Side-chain substitutions in a minibinder against an Aeromonas DUF5801 protein

The target was the DUF5801 repeats-in-toxin domain-containing protein from Aeromonas.

Target sequence, possibly a single domain of the protein: PSVTINVVADGDITLTTQDADTIGPNTDTASASFAAAFLAAAVPSYGADGPGTTTVSGYSLSVTDSNSGLTSNGLVITLAMDGDDVVGSTTDGEVFRISVASDGTVTLTQSAELDHLPEDVDNSNDNSLISLTSGKVLLSATVTVVDGDNDTATGTVSADLGGNINF

Starting minibinder sequence: MTFNQLMRRLTSGKIFGKFLLFLVSKGVKTEDIIEALKKAKEGMVFKDFPKETQRKIYKKMRKYVRKNRKEVEAEYEKLAA

Modelled complex:
């Protein structure tokens, strides 16, 4: 068998936390599934042996650039792996965390405020969104195609989470 | 302990009201701090305040803690004991 890997169509998948809801002991959390988009990006060919199976597994996160381009209280937010999670932190500590479940559900948890656009910054910040940009965090998974003879083919599906993660 | 962890602890549960009292004792006694302390003595915790009030109080707490980090850490240890 074989598999062709297309671009993941994730433009409508967003995770947005409410920055104003992260003051003091408060946190905010958002989740969204990438499973359908990842499966759709994998185009199997089973050959003449008839229908087989296609599965996507092994979801993982990685940091492709540790400089997030974001700040919290004027401090640079640096991206790093903490186990399987991506953590955005400053010298003041953790600001947000991105995790992925085995089913392809990504979760964003924000536990400290981020800075928004400086020209419009006031105490309300009520209509501003800021996003993680491309080139920072990558979501990856393994596609496995098994045909009717139990022969296998594998591939890697990846999606850059630029624009999917909002604050 | 990180700065963010300290701030979360100072705003958690009954520690919040005790810390507001400490702030008043140090001369941080603006109208909003005093009103928050009054409500905290009546049993309100930080999470129960309106979000605008949470932000105003938090900013003043953060300013003091940033400037007086070692003093605040020592006070937190007393309040948490």

All structures and binding effects described here are model predictions, and experiments might show something different.

In the first trial, K59I was predicted to bind worse than the starting design. Lys59, in helix 4 of the binder, had no steady contact with the target, and the isoleucine variant could not be placed on the target with confidence. The contacts therefore did not explain the loss. The starting design remained the running best.

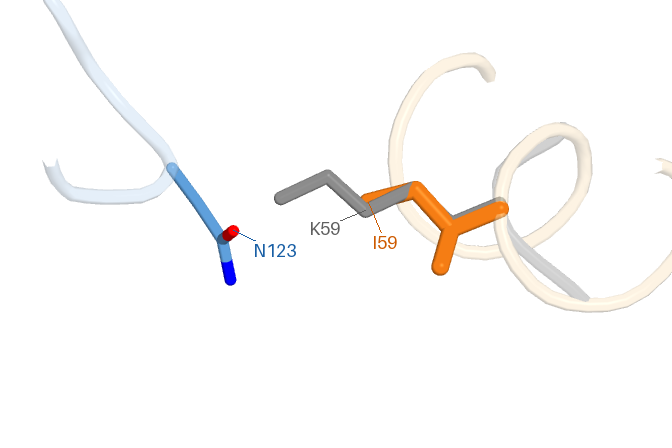
K59I overlaid on the earlier pose near target Asn123, with the old side chain in gray, the new one in orange and the target in blue. Here and below, any dashes link polar atoms that lie close in one sampled model; the discussion ignores those that don't recur across predictions.

R66K, farther along helix 4, was predicted to impair binding. Binder Arg66 had formed a salt bridge with target Asp92, whereas the lysine variant had no reliable pose. Lysine keeps the positive charge, so the result suggested that arginine's longer reach or its broad guanidinium group mattered. Arg66 was retained.

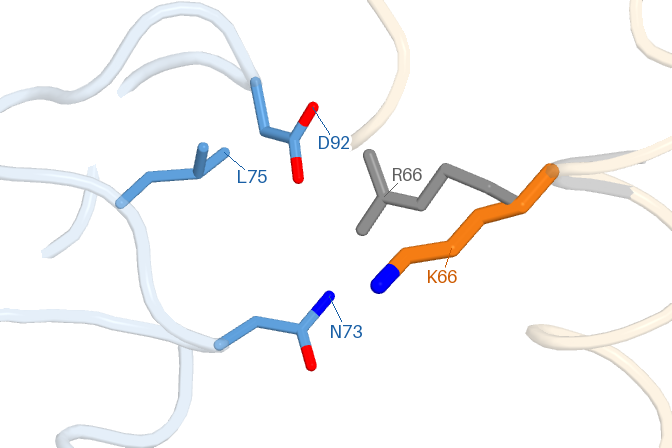
R66K overlaid on the earlier pose, with target Asn73, Leu75 and Asp92.

The substitution R8K, in helix 1, left predicted binding about the same. Binder Arg8 had hydrogen-bonded to the backbone of target Pro25 and Ser111 and rested against Pro25. Lys8 bonded to the backbone of target Gly24, Asn26 and Ser111 and lay against Pro25 and Ser111. Both side chains can donate hydrogen bonds to backbone carbonyl oxygens, and here one arrangement apparently served as well as the other. The running best kept its arginine.

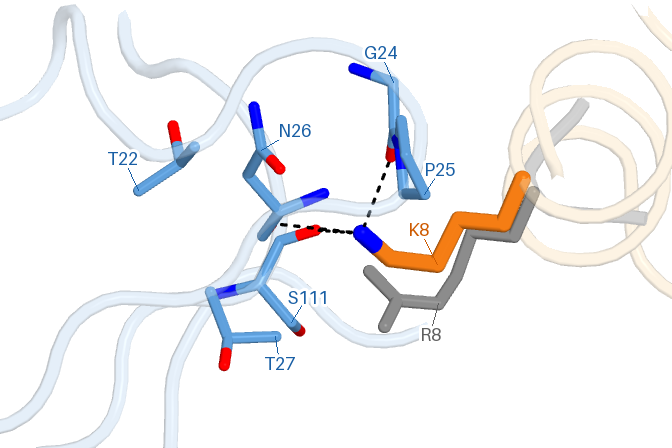
R8K among target Thr22, Gly24, Pro25, Asn26, Thr27 and Ser111.

With R8M, the design was predicted to bind worse, and no dependable model of the complex emerged. Methionine is long and flexible, but its uncharged side chain cannot donate the hydrogen bonds that arginine and lysine had made to the target backbone. Filling the space was probably not enough at this position.

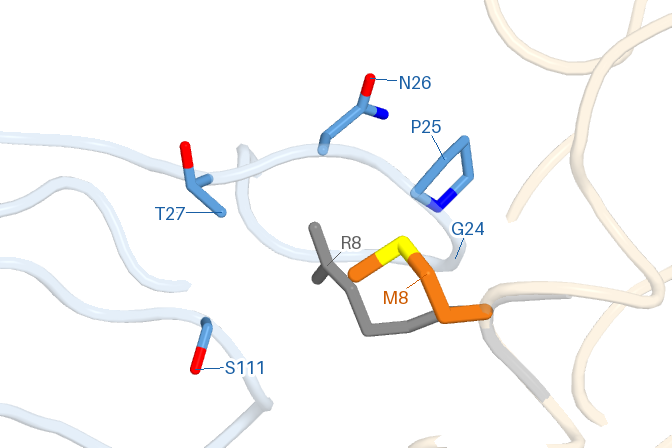
R8M superimposed on the earlier pose, beside target Gly24, Pro25, Asn26 and Ser111.

F46S, in a binder loop, was predicted to impair binding. The ring of Phe46 had lain against target Ile23 and Pro25, two nonpolar residues in a loop. The position of the serine variant was uncertain, but so small and polar a side chain would be expected to leave much of that hydrophobic patch uncovered.

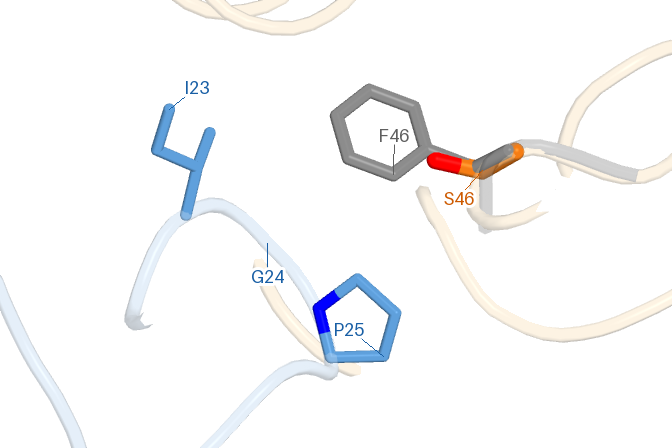
F46S superimposed on the earlier pose, with target Ile23, Gly24 and Pro25.

At the neighboring loop position, K47S was predicted to improve binding. Binder Lys47 had leaned on target Pro25 and Asn26, and Ser47 exchanged that packing for a hydrogen bond to Asn26. A short polar group may have suited the asparagine better than a long, flexible lysine did. This variant became the running best, and the following trials were built on it.

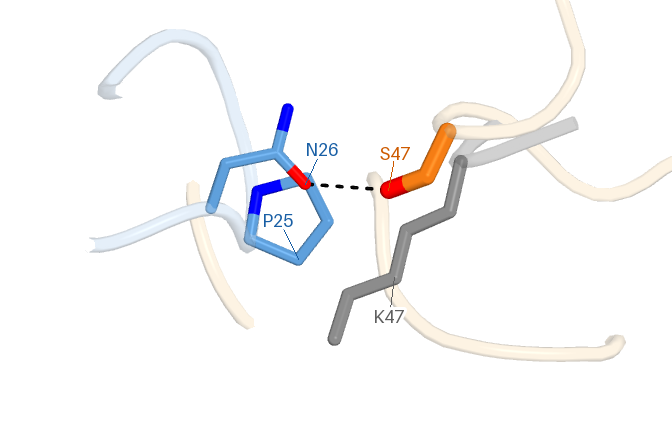
K47S next to target Pro25 and Asn26.

The N4K variant was predicted to bind far worse than the running best. In helix 1, binder Asn4 had sat against target Asp92, shared a backbone-to-backbone hydrogen bond with it, and also bonded to the backbone of target Asp92 and Glu94. The variant gave no trustworthy pose. Asparagine's compact amide can both donate and accept hydrogen bonds, and the longer lysine, which only donates, probably could not reproduce that close fit.

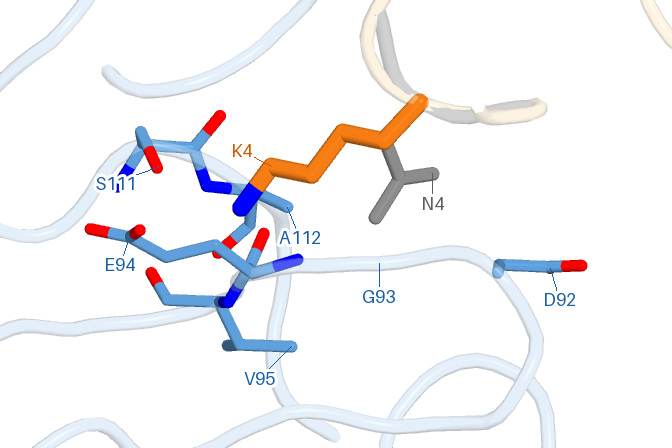
N4K laid onto the earlier pose, near target Asp92, Gly93, Glu94 and Val95.

R8K, tried this time in the design containing Ser47, was predicted to impair binding. Binder Arg8 had still been bonded to the backbone of target Pro25 and Ser111, but now the lysine variant could not be positioned reliably. The contacts did not show why it differed from the earlier, neutral result. A substitution tolerated in one sequence need not be tolerated in a close relative.

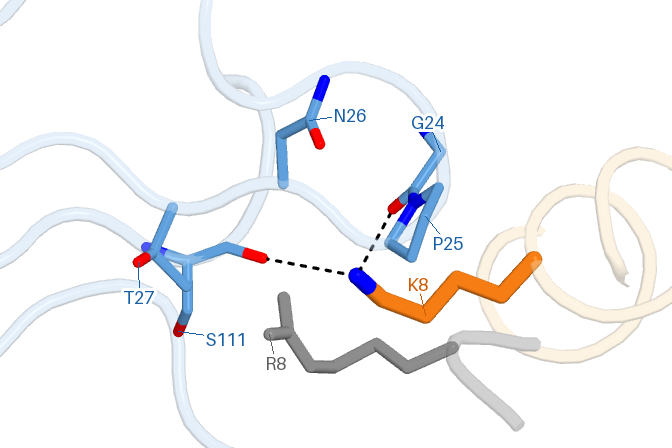
R8K with target Gly24, Pro25, Asn26, Thr27 and Ser111.

R8H was predicted to impair binding severely, and the binder's placement became uncertain. Histidine is shorter and more rigid than arginine and is mostly uncharged at neutral pH. It may have been unable to reach the backbone of target Pro25 and Ser111, where Arg8 had made its hydrogen bonds.

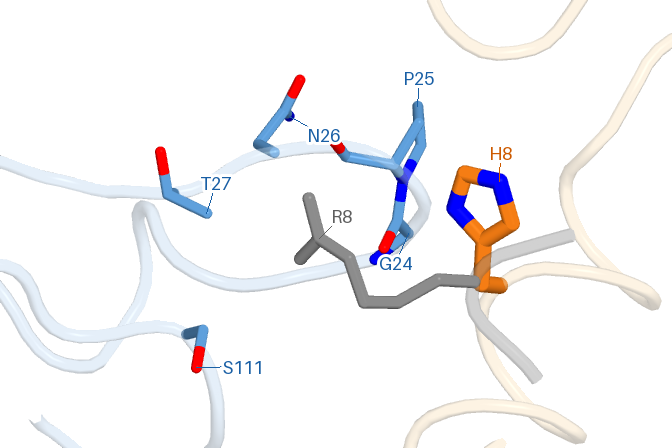
R8H beside target Gly24, Pro25, Asn26, Thr27 and Ser111.

In helix 4, R55Y gave a design predicted to bind far worse. Binder Arg55 had played two roles, packing against target Ile23 and forming a salt bridge with target Glu113. No firm contacts could be assigned to the tyrosine. Its ring could in principle provide packing, but it has no positive charge to pair with glutamate, and its bulk may have fitted poorly.

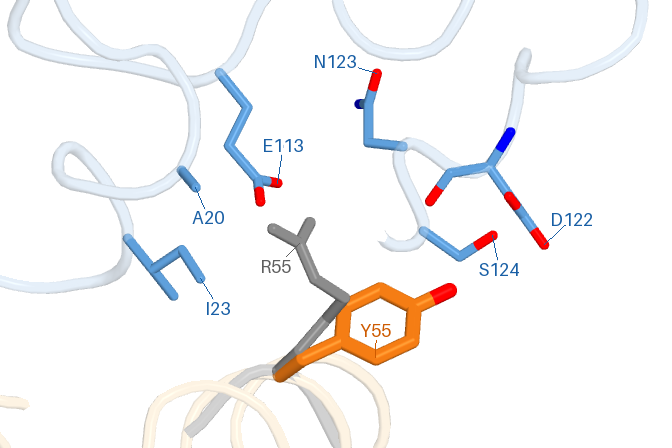
R55Y overlaid on the earlier pose, with target residues including Ala20, Ile23 and Glu113.

The triple substitution F3E/R8E/R55G was predicted to impair binding greatly and yielded no credible pose. Beforehand, binder Phe3 had touched target Asp92, binder Arg8 had bonded to the target backbone, and binder Arg55 had paired with target Glu113. The new glutamates might have been repelled by the aspartate and by backbone oxygens, while glycine removed a salt-bridging side chain and tends to destabilize helices. The loss could not be assigned to any one of the three.

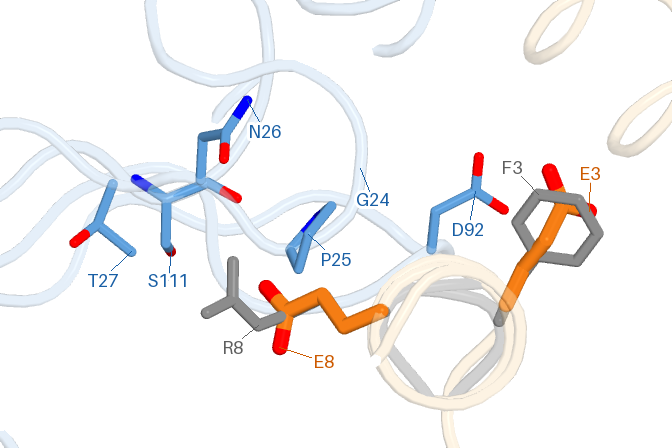
F3E and R8E laid onto the earlier pose, near target Gly24, Pro25, Asn26, Asp92 and Ser111.

With R55H, the binder was predicted to bind worse. The contacts of Arg55 with target Ile23 and Glu113 gave way to an uncertain complex. Like tyrosine, histidine put a largely neutral ring in place of a long cation, so both results were consistent with a need for positive charge within reach of the glutamate.

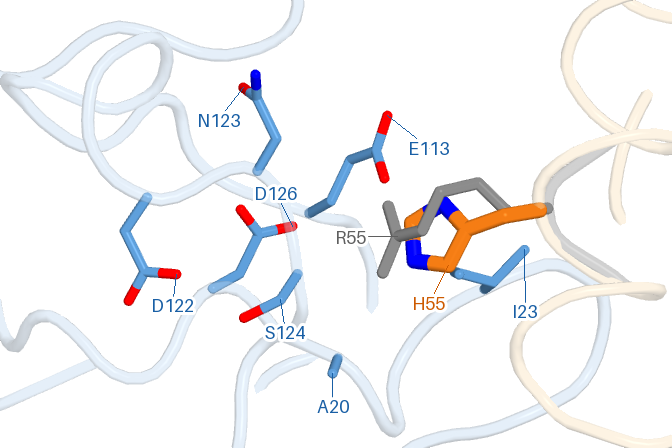
R55H with nearby target residues, including Ala20, Ile23 and Glu113.

T11L, in helix 1, was predicted to impair binding sharply. In the running best, binder Thr11 had nestled against target Gly24 and Pro25. Glycine has no side chain and so allows a close approach to the backbone. The larger leucine may have crowded this turn of the loop, although without a dependable pose a clash remained only an inference.

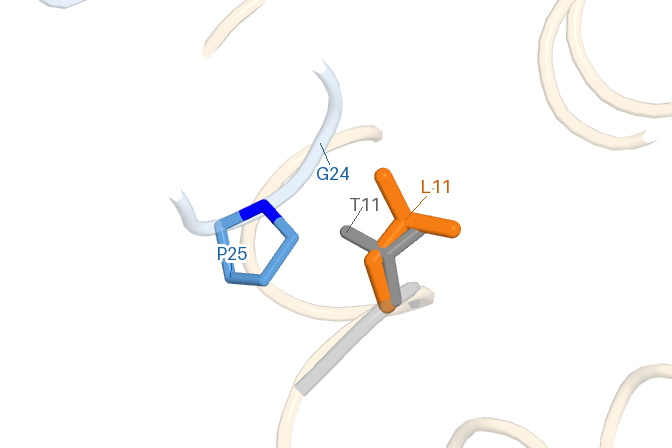
T11L superimposed on the earlier pose, facing target Gly24 and Pro25.

N4R was predicted to bind far worse. The hydrogen bonds from binder Asn4 to the backbone of target Asp92 and Glu94 had no identifiable replacement, since the variant's binding mode was unresolved. Arginine and lysine had now both fared poorly beside these acidic residues, which suggested that fitting the target backbone mattered more here than complementing nearby charges.

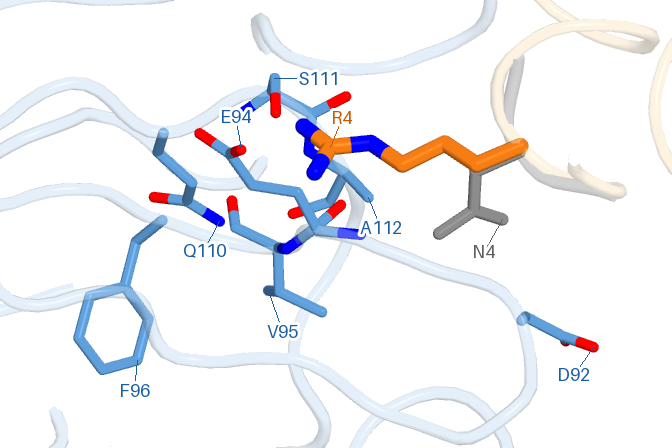
N4R overlaid on the earlier pose, among target residues including Asp92, Glu94, Val95 and Ser111.

F3R was predicted to impair binding greatly as well. Binder Phe3, in helix 1, had rested on target Asp92, and the arginine variant could not be placed with any certainty. A salt bridge to the aspartate might have seemed plausible, but the aromatic ring was perhaps more useful for packing or for holding the start of the helix in position.

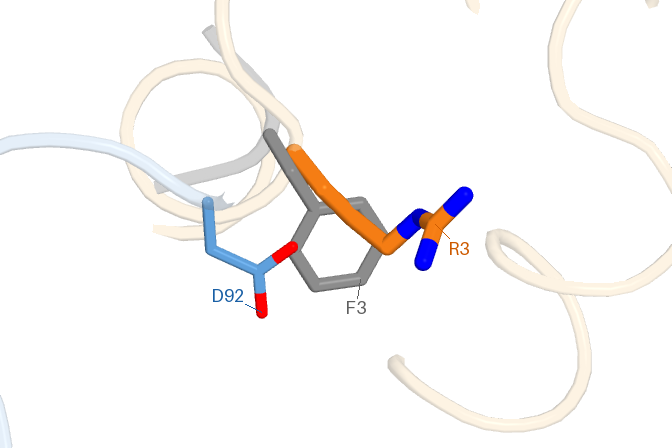
F3R laid onto the earlier pose, next to target Asp92.

Together, R8K/L21A/S47N were predicted to improve binding. Where binder Arg8 had bonded to the backbone of target Pro25 and Ser111, Lys8 bonded to that of Thr22, Gly24, Asn26 and Ser111, and its packing shifted from Pro25 to Ser111. Binder Asn47 hydrogen-bonded to target Asn26, as the serine had. Position 21, in binder helix 2, made no steady target contact as either leucine or alanine. Elsewhere, binder Phe3 gained a backbone-to-backbone hydrogen bond with target Asp92, and binder Gln54 lost its bond to target Asn26.

The lysine's ammonium group appeared well suited to the surrounding backbone oxygens. However, R8K alone had been neutral in one trial and unfavorable in another, and the other two substitutions were never tested singly, so the gain belonged to the combination. All three were carried into the new running best.

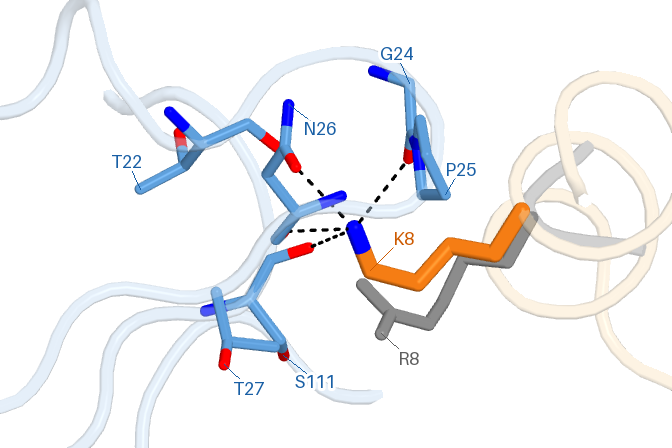
R8K surrounded by target Thr22, Gly24, Pro25, Asn26, Thr27 and Ser111.

The L37D variant was predicted to bind better and became the running best. Neither Leu37 nor Asp37, in helix 3 of the binder, had a lasting contact with the target, so the contacts at this position offered no explanation. Replacing a hydrophobic side chain with a short acidic one may have acted indirectly, through the binder's fold or overall charge.

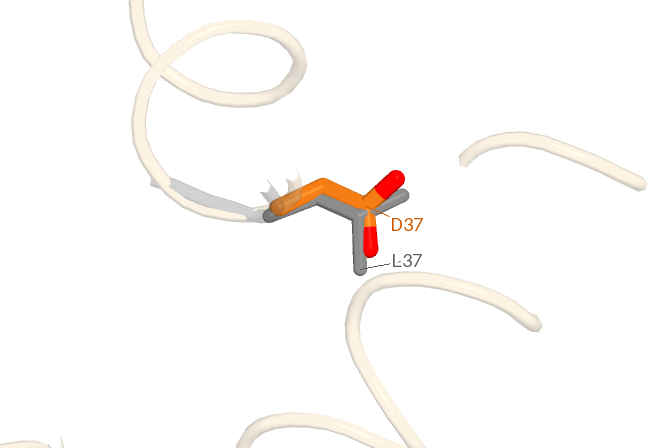
L37D in the binder, with no target residue close enough to be drawn.

This last variant was the best design overall. It differed from the start by R8K/L21A/L37D/K47N and was predicted to bind far better, with a confidently modelled interface.

Final minibinder sequence: MTFNQLMKRLTSGKIFGKFLAFLVSKGVKTEDIIEADKKAKEGMVFNDFPKETQRKIYKKMRKYVRKNRKEVEAEYEKLAA

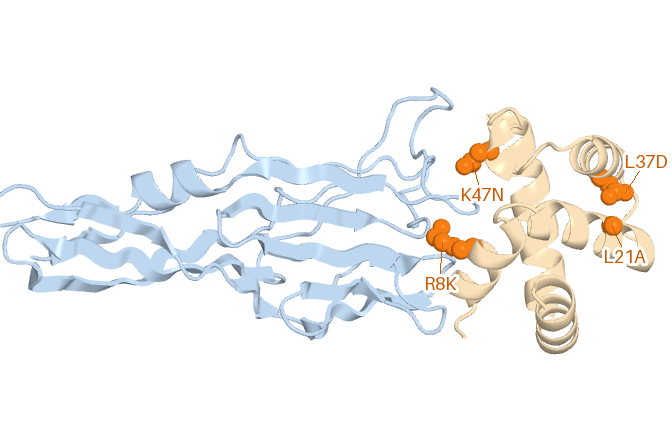
The whole final complex, with the target in pale blue, the binder in pale orange and the side chains that differ from the start as orange spheres.

The predictions favored a binder that matched the exposed backbone of the target's loops. Binder Thr2, Phe3 and Asn4 held the target segment from Asp92 to Glu94, with an aromatic ring preferred at position 3 and a compact amide at position 4. Binder position 8 called for a long, positively charged donor, arginine or lysine depending on the rest of the sequence, to link the target loop around Gly24 with target Ser111. The target's Ile23 to Pro25 patch was covered by the binder's small Thr11 and aromatic Phe46 and Tyr58, while a short polar residue at binder position 47 suited target Asn26.

Salt bridges completed the modelled interface: binder Lys51 paired with target Asp21, binder Arg55 and Arg62 with target Glu113, and binder Arg66 with target Asp92. Arginine was preferred at 55 and 66, whereas binder positions 2, 51, 58 and 62 were never varied. Within the binder, the predictions argued against arginine at 3, long cations at 4, methionine or histidine at 8, the extra bulk of leucine at 11, loss of the ring at 46, rings at 55 and isoleucine at 59. Overall, they favored positive charge where its reach and shape fitted a particular partner, and close packing or short hydrogen-bonding groups across the rest of the site.